Interviewer: A glutamate on a loop of our target, a bacterial nuclear transport factor 2 family protein, sits between two arginines of an 84-residue minibinder.

The target is: MQDAIAELEERLRQAMLASDVAALDELIADDLVFTLPTGALANKQMDLDAHRSGSEKLTAVKFLERQVQIYDKVAIVTVKTELAGTYEGENLTGTYRYTRVWAQPQGRWQIVAGHVSRVL

The starting binder is: SGKILNRREAIDDMFRYGAELSERIKKKYGLDLTKKKDRKIFRKYFRKDFEKWVEENKSRFPKEVLEKMPEAVISFYNVGYGVR

The predicted pose of the binder on its target:
Amino acid sequence: MQDAIAELEERLRQAMLASDVAALDELIADDLVFTLPTGALANKQMDLDAHRSGSEKLTAVKFLERQVQIYDKVAIVTVKTELAGTYEGENLTGTYRYTRVWAQPQGRWQIVAGHVSRVL
Amino acid sequence: SGKILNRREAIDDMFRYGAELSERIKKKYGLDLTKKKDRKIFRKYFRKDFEKWVEENKSRFPKEVLEKMPEAVISFYNVGYGVR
Repeated sequence: MQDAIAELEERLRQAMLASDVAALDELIADDLVFTLPTGALANKQMDLDAHRSGSEKLTAVKFLERQVQIYDKVAIVTVKTELAGTYEGENLTGTYRYTRVWAQPQGRWQIVAGHVSRVL
Repeated sequence: SGKILNRREAIDDMFRYGAELSERIKKKYGLDLTKKKDRKIFRKYFRKDFEKWVEENKSRFPKEVLEKMPEAVISFYNVGYGVR
């Protein structure tokens, strides 16, 4: 189970880096709620649109210090992430920490919630 | 001059000012940062004012903080609606 989540997290990393909308669509639950660094909420459509349009363009995604905790059919991942790239032309390069919640709303593991903060 | 802040104090002060500046800009121009056009307006005013404030206050900050942290604060406010 931890190996399955680790594999899915690696697929997510590759999809983010490649802006692979089809892979992201598969990995992210339709009812995703994601809390942005500013405290604003984002949904699945906003995320897919950002990658599809190129408004979020990542040139590096490196996972560090990943921890996976399994609670029955829910997995909580925390991971320190070095990002490089741009958002709407603005430099987003820096160190971040994600919390992601994986669950199985359609019988397969998908991200149902998350939050990211900047590490200073 | 007088007191030079330590690293933690300097970073806290930069984020304190950044938070105040963010609220001031949003209020002054009636901005809704869920909208792309409003984010564009916000970014122009935020960077300009924040960089001016850092220049006016740089003698209070350690050199190692001045090297990296102003851009980190600007990035936080200018991309925080997109980083997921």

Designer: That glutamate is the target's E88. Elsewhere, the binder's third helix and closing loop lie against target loops and strands. Every structure and outcome here is a computed prediction, and real binding may differ.

Interviewer: Binder R84 touches target F34 and L36 and forms a salt bridge with D47. Is predicted binding lower or higher after R84F?

Designer: Higher, so it becomes the running best. The ring meets target L36, A42, M46, D47 and A50, while its backbone hydrogen-bonds to E56 and Y98. Burying a ring among largely nonpolar neighbours probably outweighs the lost salt bridge.

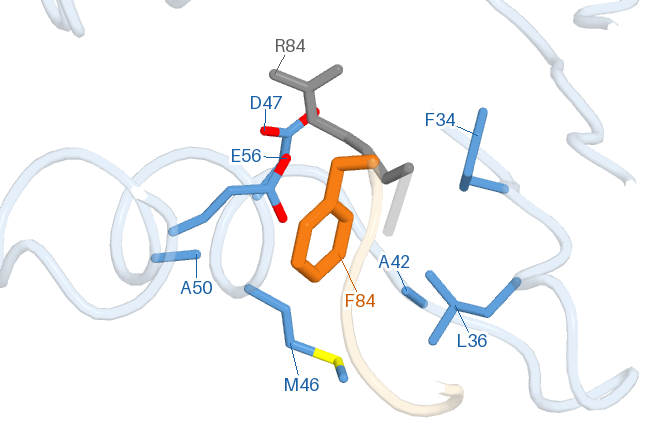
R84F beside target L36, M46 and D47, with the old side chain gray, the new one orange and target residues blue. Each close-up shows one of several predicted models, with close polar atoms joined by dashes; the text goes by what most predictions agree on, which may be fewer bonds.

Interviewer: In the third helix, binder S75 hydrogen-bonds to target R118 and the backbone of N91. Should S75N bind worse than the running best?

Designer: No, it should be about the same, and serine stays. Asparagine only grazes those residues, but new hydrogen bonds from binder N78 to target E90 and between the binder G80 and target T38 backbones may compensate.

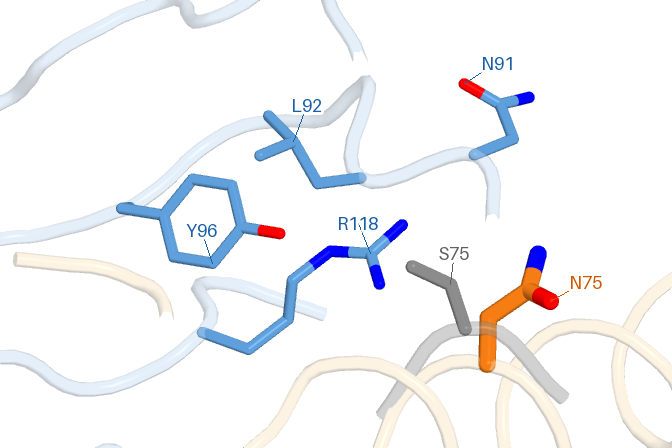
S75N with target N91 and R118.

Interviewer: Binder R43, in the second helix, touches target E90 and forms a salt bridge with E88. If R43M were built, would it beat the running best?

Designer: Probably not; it is predicted to fall far short. The complex is too uncertain for me to describe new contacts. Losing a positive charge beside two glutamates is a plausible cause.

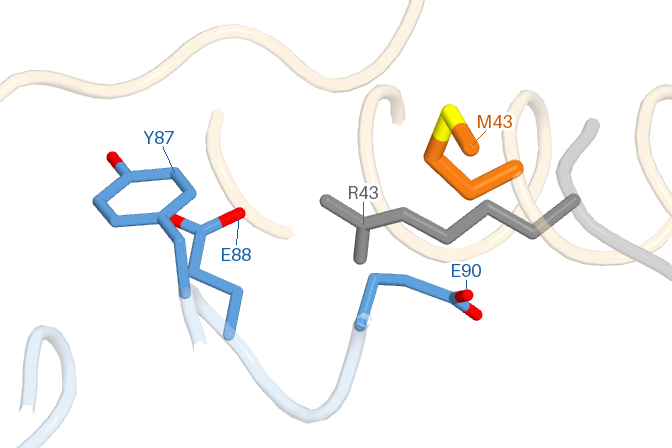
R43M with target Y87, E88 and E90.

Interviewer: Binder G80, in the closing loop, makes a backbone hydrogen bond to target T38. Your verdict on G80S: help, hindrance or neither?

Designer: Neither, by prediction, so glycine stays. Serine loses that bond and only brushes target L36, P37 and T38. Binder Y81 gains contact with target L36 and M46 while binder F84 loses some contacts, perhaps an even trade.

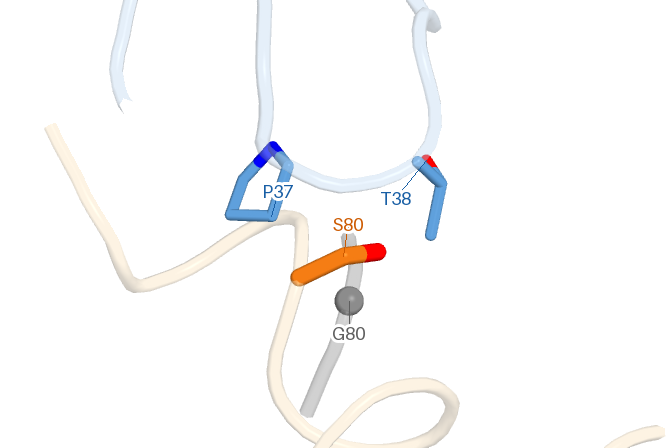
G80S with target P37 and T38.

Interviewer: Back to binder S75 and its bonds to target N91 and R118. Does S75Q reduce predicted affinity?

Designer: No, it leaves it about as is. Glutamine keeps those bonds and reaches the backbone of target T93, but binder N78, Y81 and V83 each give up a contact. The position seems to tolerate different neutral polar side chains, and we keep serine.

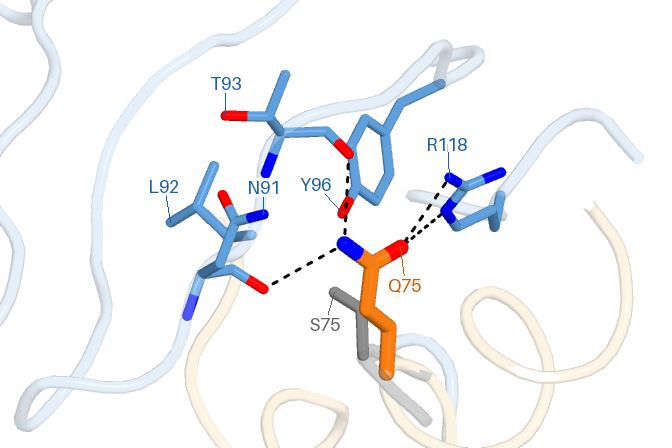
S75Q with target N91, T93 and R118.

Interviewer: Binder G80 still has its backbone bond to target T38. Is modelled binding lower or higher after G80K?

Designer: Lower. Lysine keeps the bond and leans on T38, but binder V83 loses target P37 and E56, and binder F84 loses target L36. A long, charged side chain may unsettle the loop where a small serine fits.

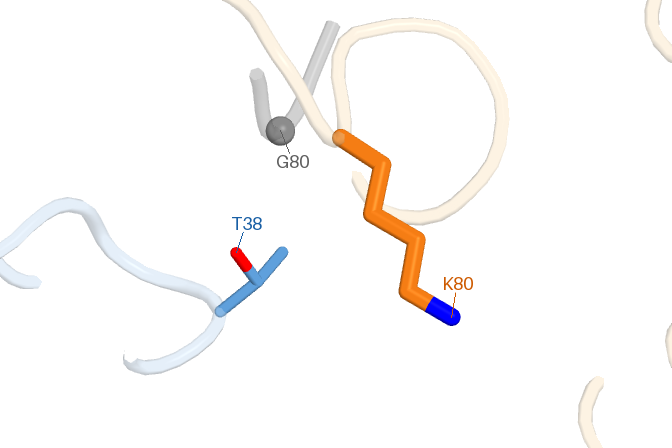
G80K with target T38.

Interviewer: Binder F84 sits among target L36, A42, M46, D47 and A50. In deciding what to keep, should we expect F84H to bind worse than the running best?

Designer: Yes, the prediction is worse. Histidine touches target F34, L36 and D47 and hydrogen-bonds to E56, but loses A42, M46 and A50. A smaller, more polar ring probably fills this patch less well.

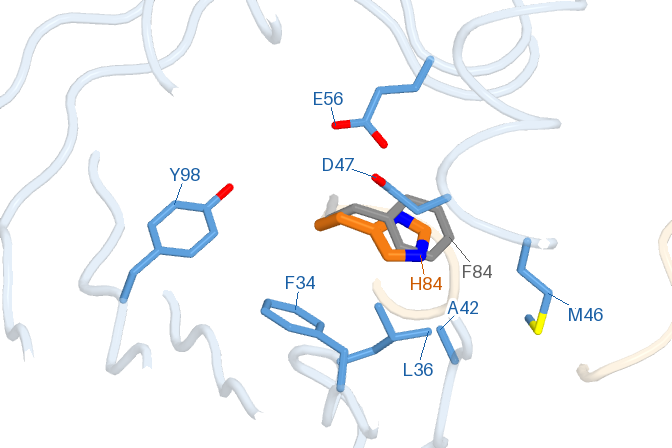
F84H with target F34, L36, M46, D47 and E56.

Interviewer: Binder V79, late in the third helix, rests against target Y87, E90 and L92. Would V79T beat the running best?

Designer: Most likely, yes, says the prediction, and it joins R84F in the running best. Threonine touches the same residues, so the contacts don't explain the gain. It keeps valine's shape, and its hydroxyl might suit these partly polar surroundings.

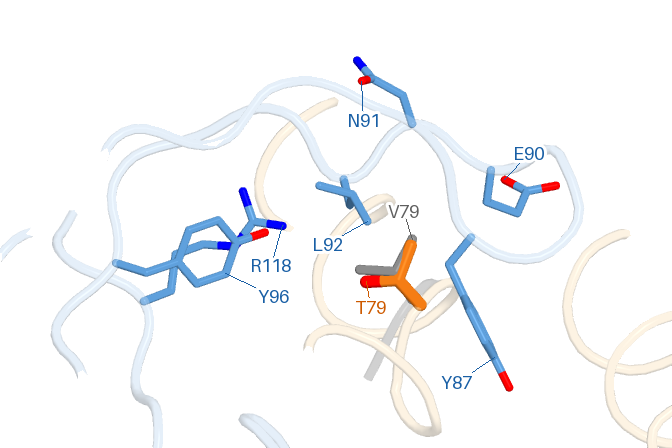
V79T with target Y87, E90 and L92.

Interviewer: Binder G82, in the closing loop, makes only glancing contact with target L36, P37, E56 and Y87. Is G82V a help, a hindrance or neither?

Designer: A large predicted hindrance. Valine gains no real purchase, while binder Y81 loses target A40 and its backbone bond to Y87, and binder V83 loses target P37. The loop may need a backbone shape that glycine adopts easily and valine resists.

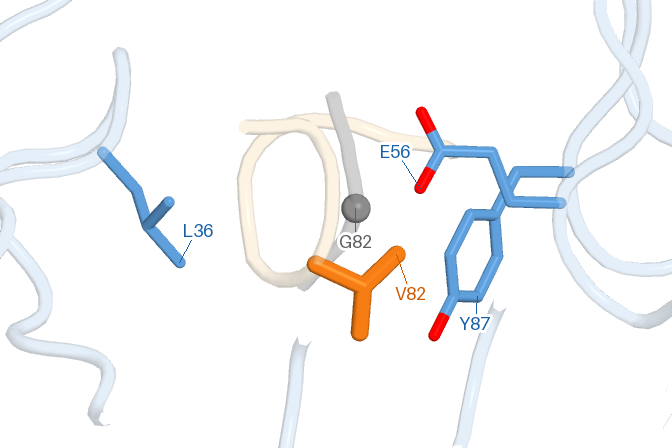
G82V with target L36, E56 and Y87.

Interviewer: Return to binder F84, in the patch around target L36 and M46. Does F84I reduce computed affinity?

Designer: Yes, it reduces it. Isoleucine touches target F34, A42, M46 and D47, but loses L36, A50 and the backbone bond to E56. Taken with histidine, this suggests the patch prefers a side chain both aromatic and nonpolar.

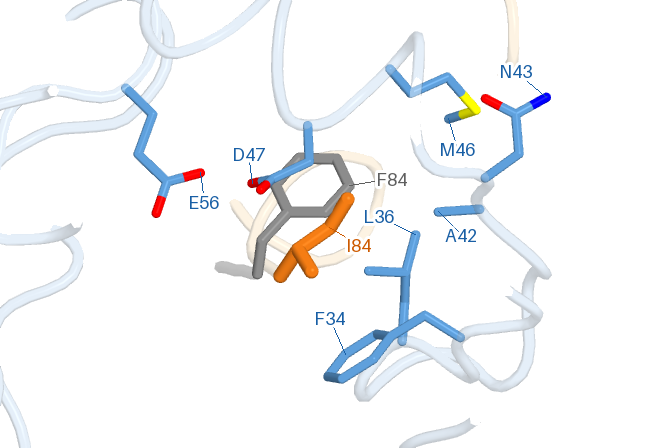
F84I with target F34, A42, M46 and D47.

Interviewer: Binder F76, in the third helix, lies against target P37 and T38. Is predicted binding lower or higher after F76R?

Designer: Lower. Arginine touches T38 and hydrogen-bonds to the P37 backbone, but binder V83 shifts from target P37, E56 and L92 toward L36, A42 and D47. That shift may be costly, as may a positive charge near target R118.

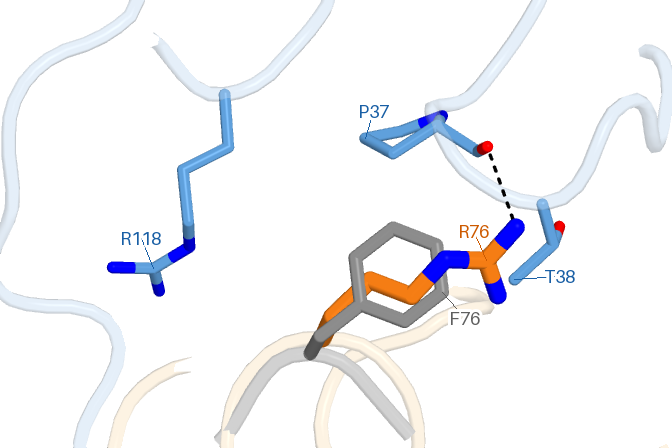
F76R with target P37, T38 and R118.

Interviewer: With binder F76 still against target P37 and T38, should F76Y bind worse than the running best?

Designer: No, it is expected to be about the same, so we don't adopt it. Tyrosine keeps both contacts and adds target R118, while binder R43 loses some contact with target E88. The near-identical ring probably does much the same job.

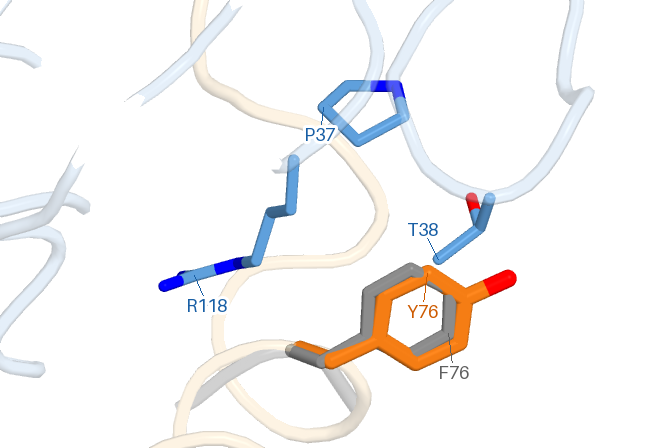
F76Y with target P37, T38 and R118.

Interviewer: Consider binder G82 again, just skimming target L36, P37, E56 and Y87. Would a G82T variant beat the running best?

Designer: Probably not; it falls far short in the prediction. Threonine rests on target Y87, but binder T79 loses its contact with that tyrosine and binder Y81 its backbone bond to it. Like valine, threonine branches near the backbone and probably distorts the loop.

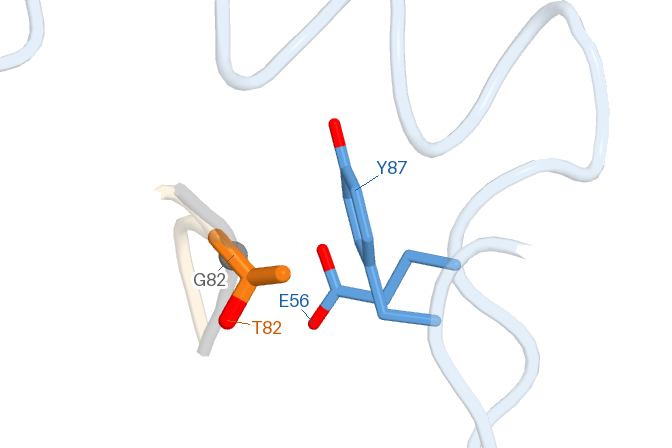
G82T with target E56 and Y87.

Interviewer: What is your verdict on F76Q, replacing the binder ring that touches target P37 and T38: help, hindrance or neither?

Designer: A predicted help, and it enters the running best. Glutamine keeps only P37, but binder Y77 now meets target T38, binder A72 meets target R118, and binder R39 hydrogen-bonds to target Y87. The closing loop loses some backbone bonds, so the reason is uncertain. A slimmer, uncharged side chain may let the helix settle better.

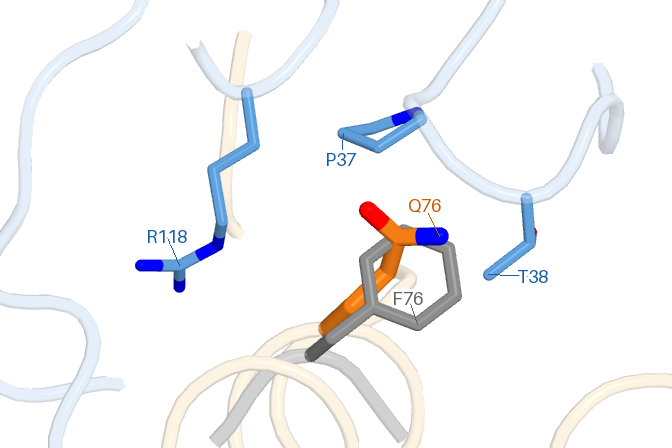
F76Q with target P37, T38 and R118.

Interviewer: Binder M69, also in the third helix, hardly reaches target L120. Does M69K reduce modelled affinity?

Designer: Yes, it does. Lysine is just as marginal a contact, yet binder R39 loses its bond to target Y87 and binder V83 loses target V116. The effect looks indirect, and the local contacts don't explain it.

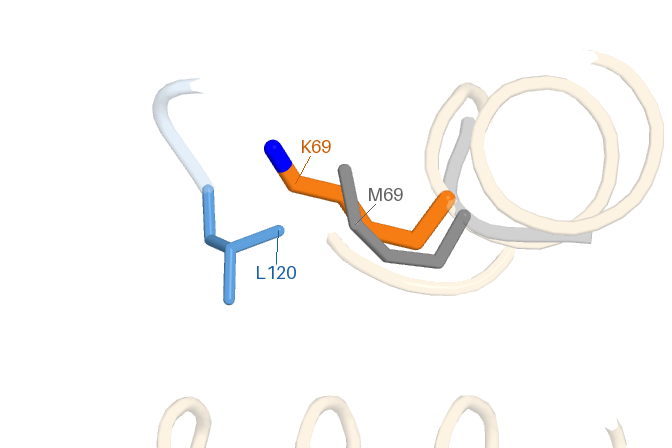
M69K with target L120.

Interviewer: Binder R39, in the second helix, hydrogen-bonds to target Y87 and forms a salt bridge with E88. Is predicted binding lower or higher after R39F?

Designer: Far lower. Phenylalanine lies against target T38 instead, and the binder sits differently. New salt bridges, from binder K36 to target E88 and binder R47 to target E90, don't rescue it. The arginine probably helps hold the binder in place at that acidic loop.

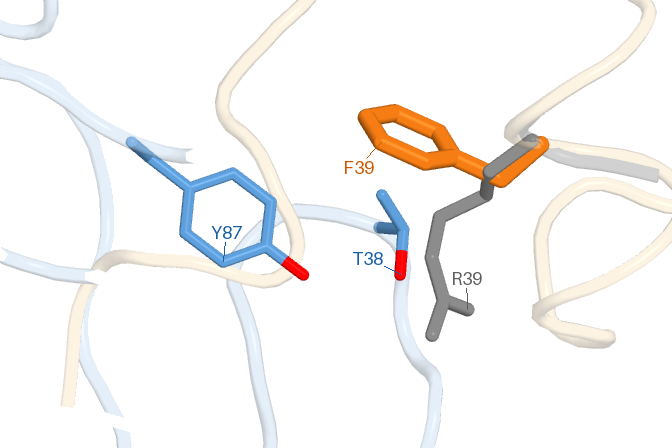
R39F with target T38 and Y87, the old binder overlaid on the new pose.

Interviewer: Which design is best overall?

Designer: The one carrying F76Q/V79T/R84F. It is predicted to bind far better than the start, with a confidently modelled interface.

Its sequence is: SGKILNRREAIDDMFRYGAELSERIKKKYGLDLTKKKDRKIFRKYFRKDFEKWVEENKSRFPKEVLEKMPEAVISQYNTGYGVF

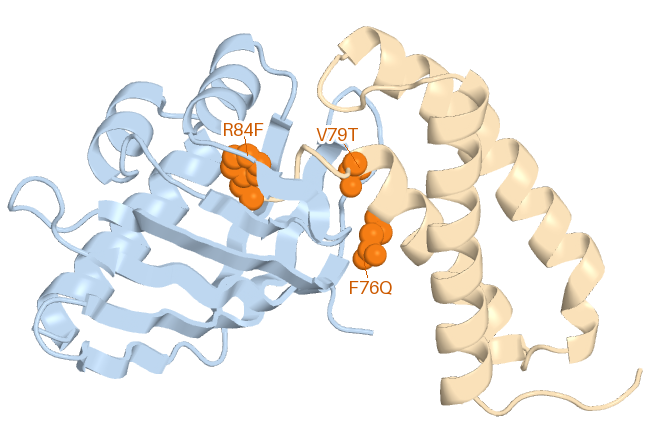
The whole final complex, target pale blue and binder pale orange, with side chains that differ from the start as orange spheres.

Interviewer: So what does this target want from a binder?

Designer: The predictions favor arginines at binder positions 39 and 43, facing target E88, and phenylalanine at 84, in the patch formed by target F34, A42, M46 and D47. Between them, they favor threonine at binder 79 against target Y87, E90 and L92, and glutamine at 76 beside target P37. Binder 75 accepts serine, asparagine or glutamine. Binder Y81 and V83 add nonpolar contact, as do I11 and F15 at target L120, though no round varies them.

In the binder's closing loop, the predictions favor glycine at 82 and a small residue at 80. They count against branched side chains at 82, positive charge at 69, 76 or 80, histidine or isoleucine at 84, and nonpolar replacements for the arginines at the target's acidic loop.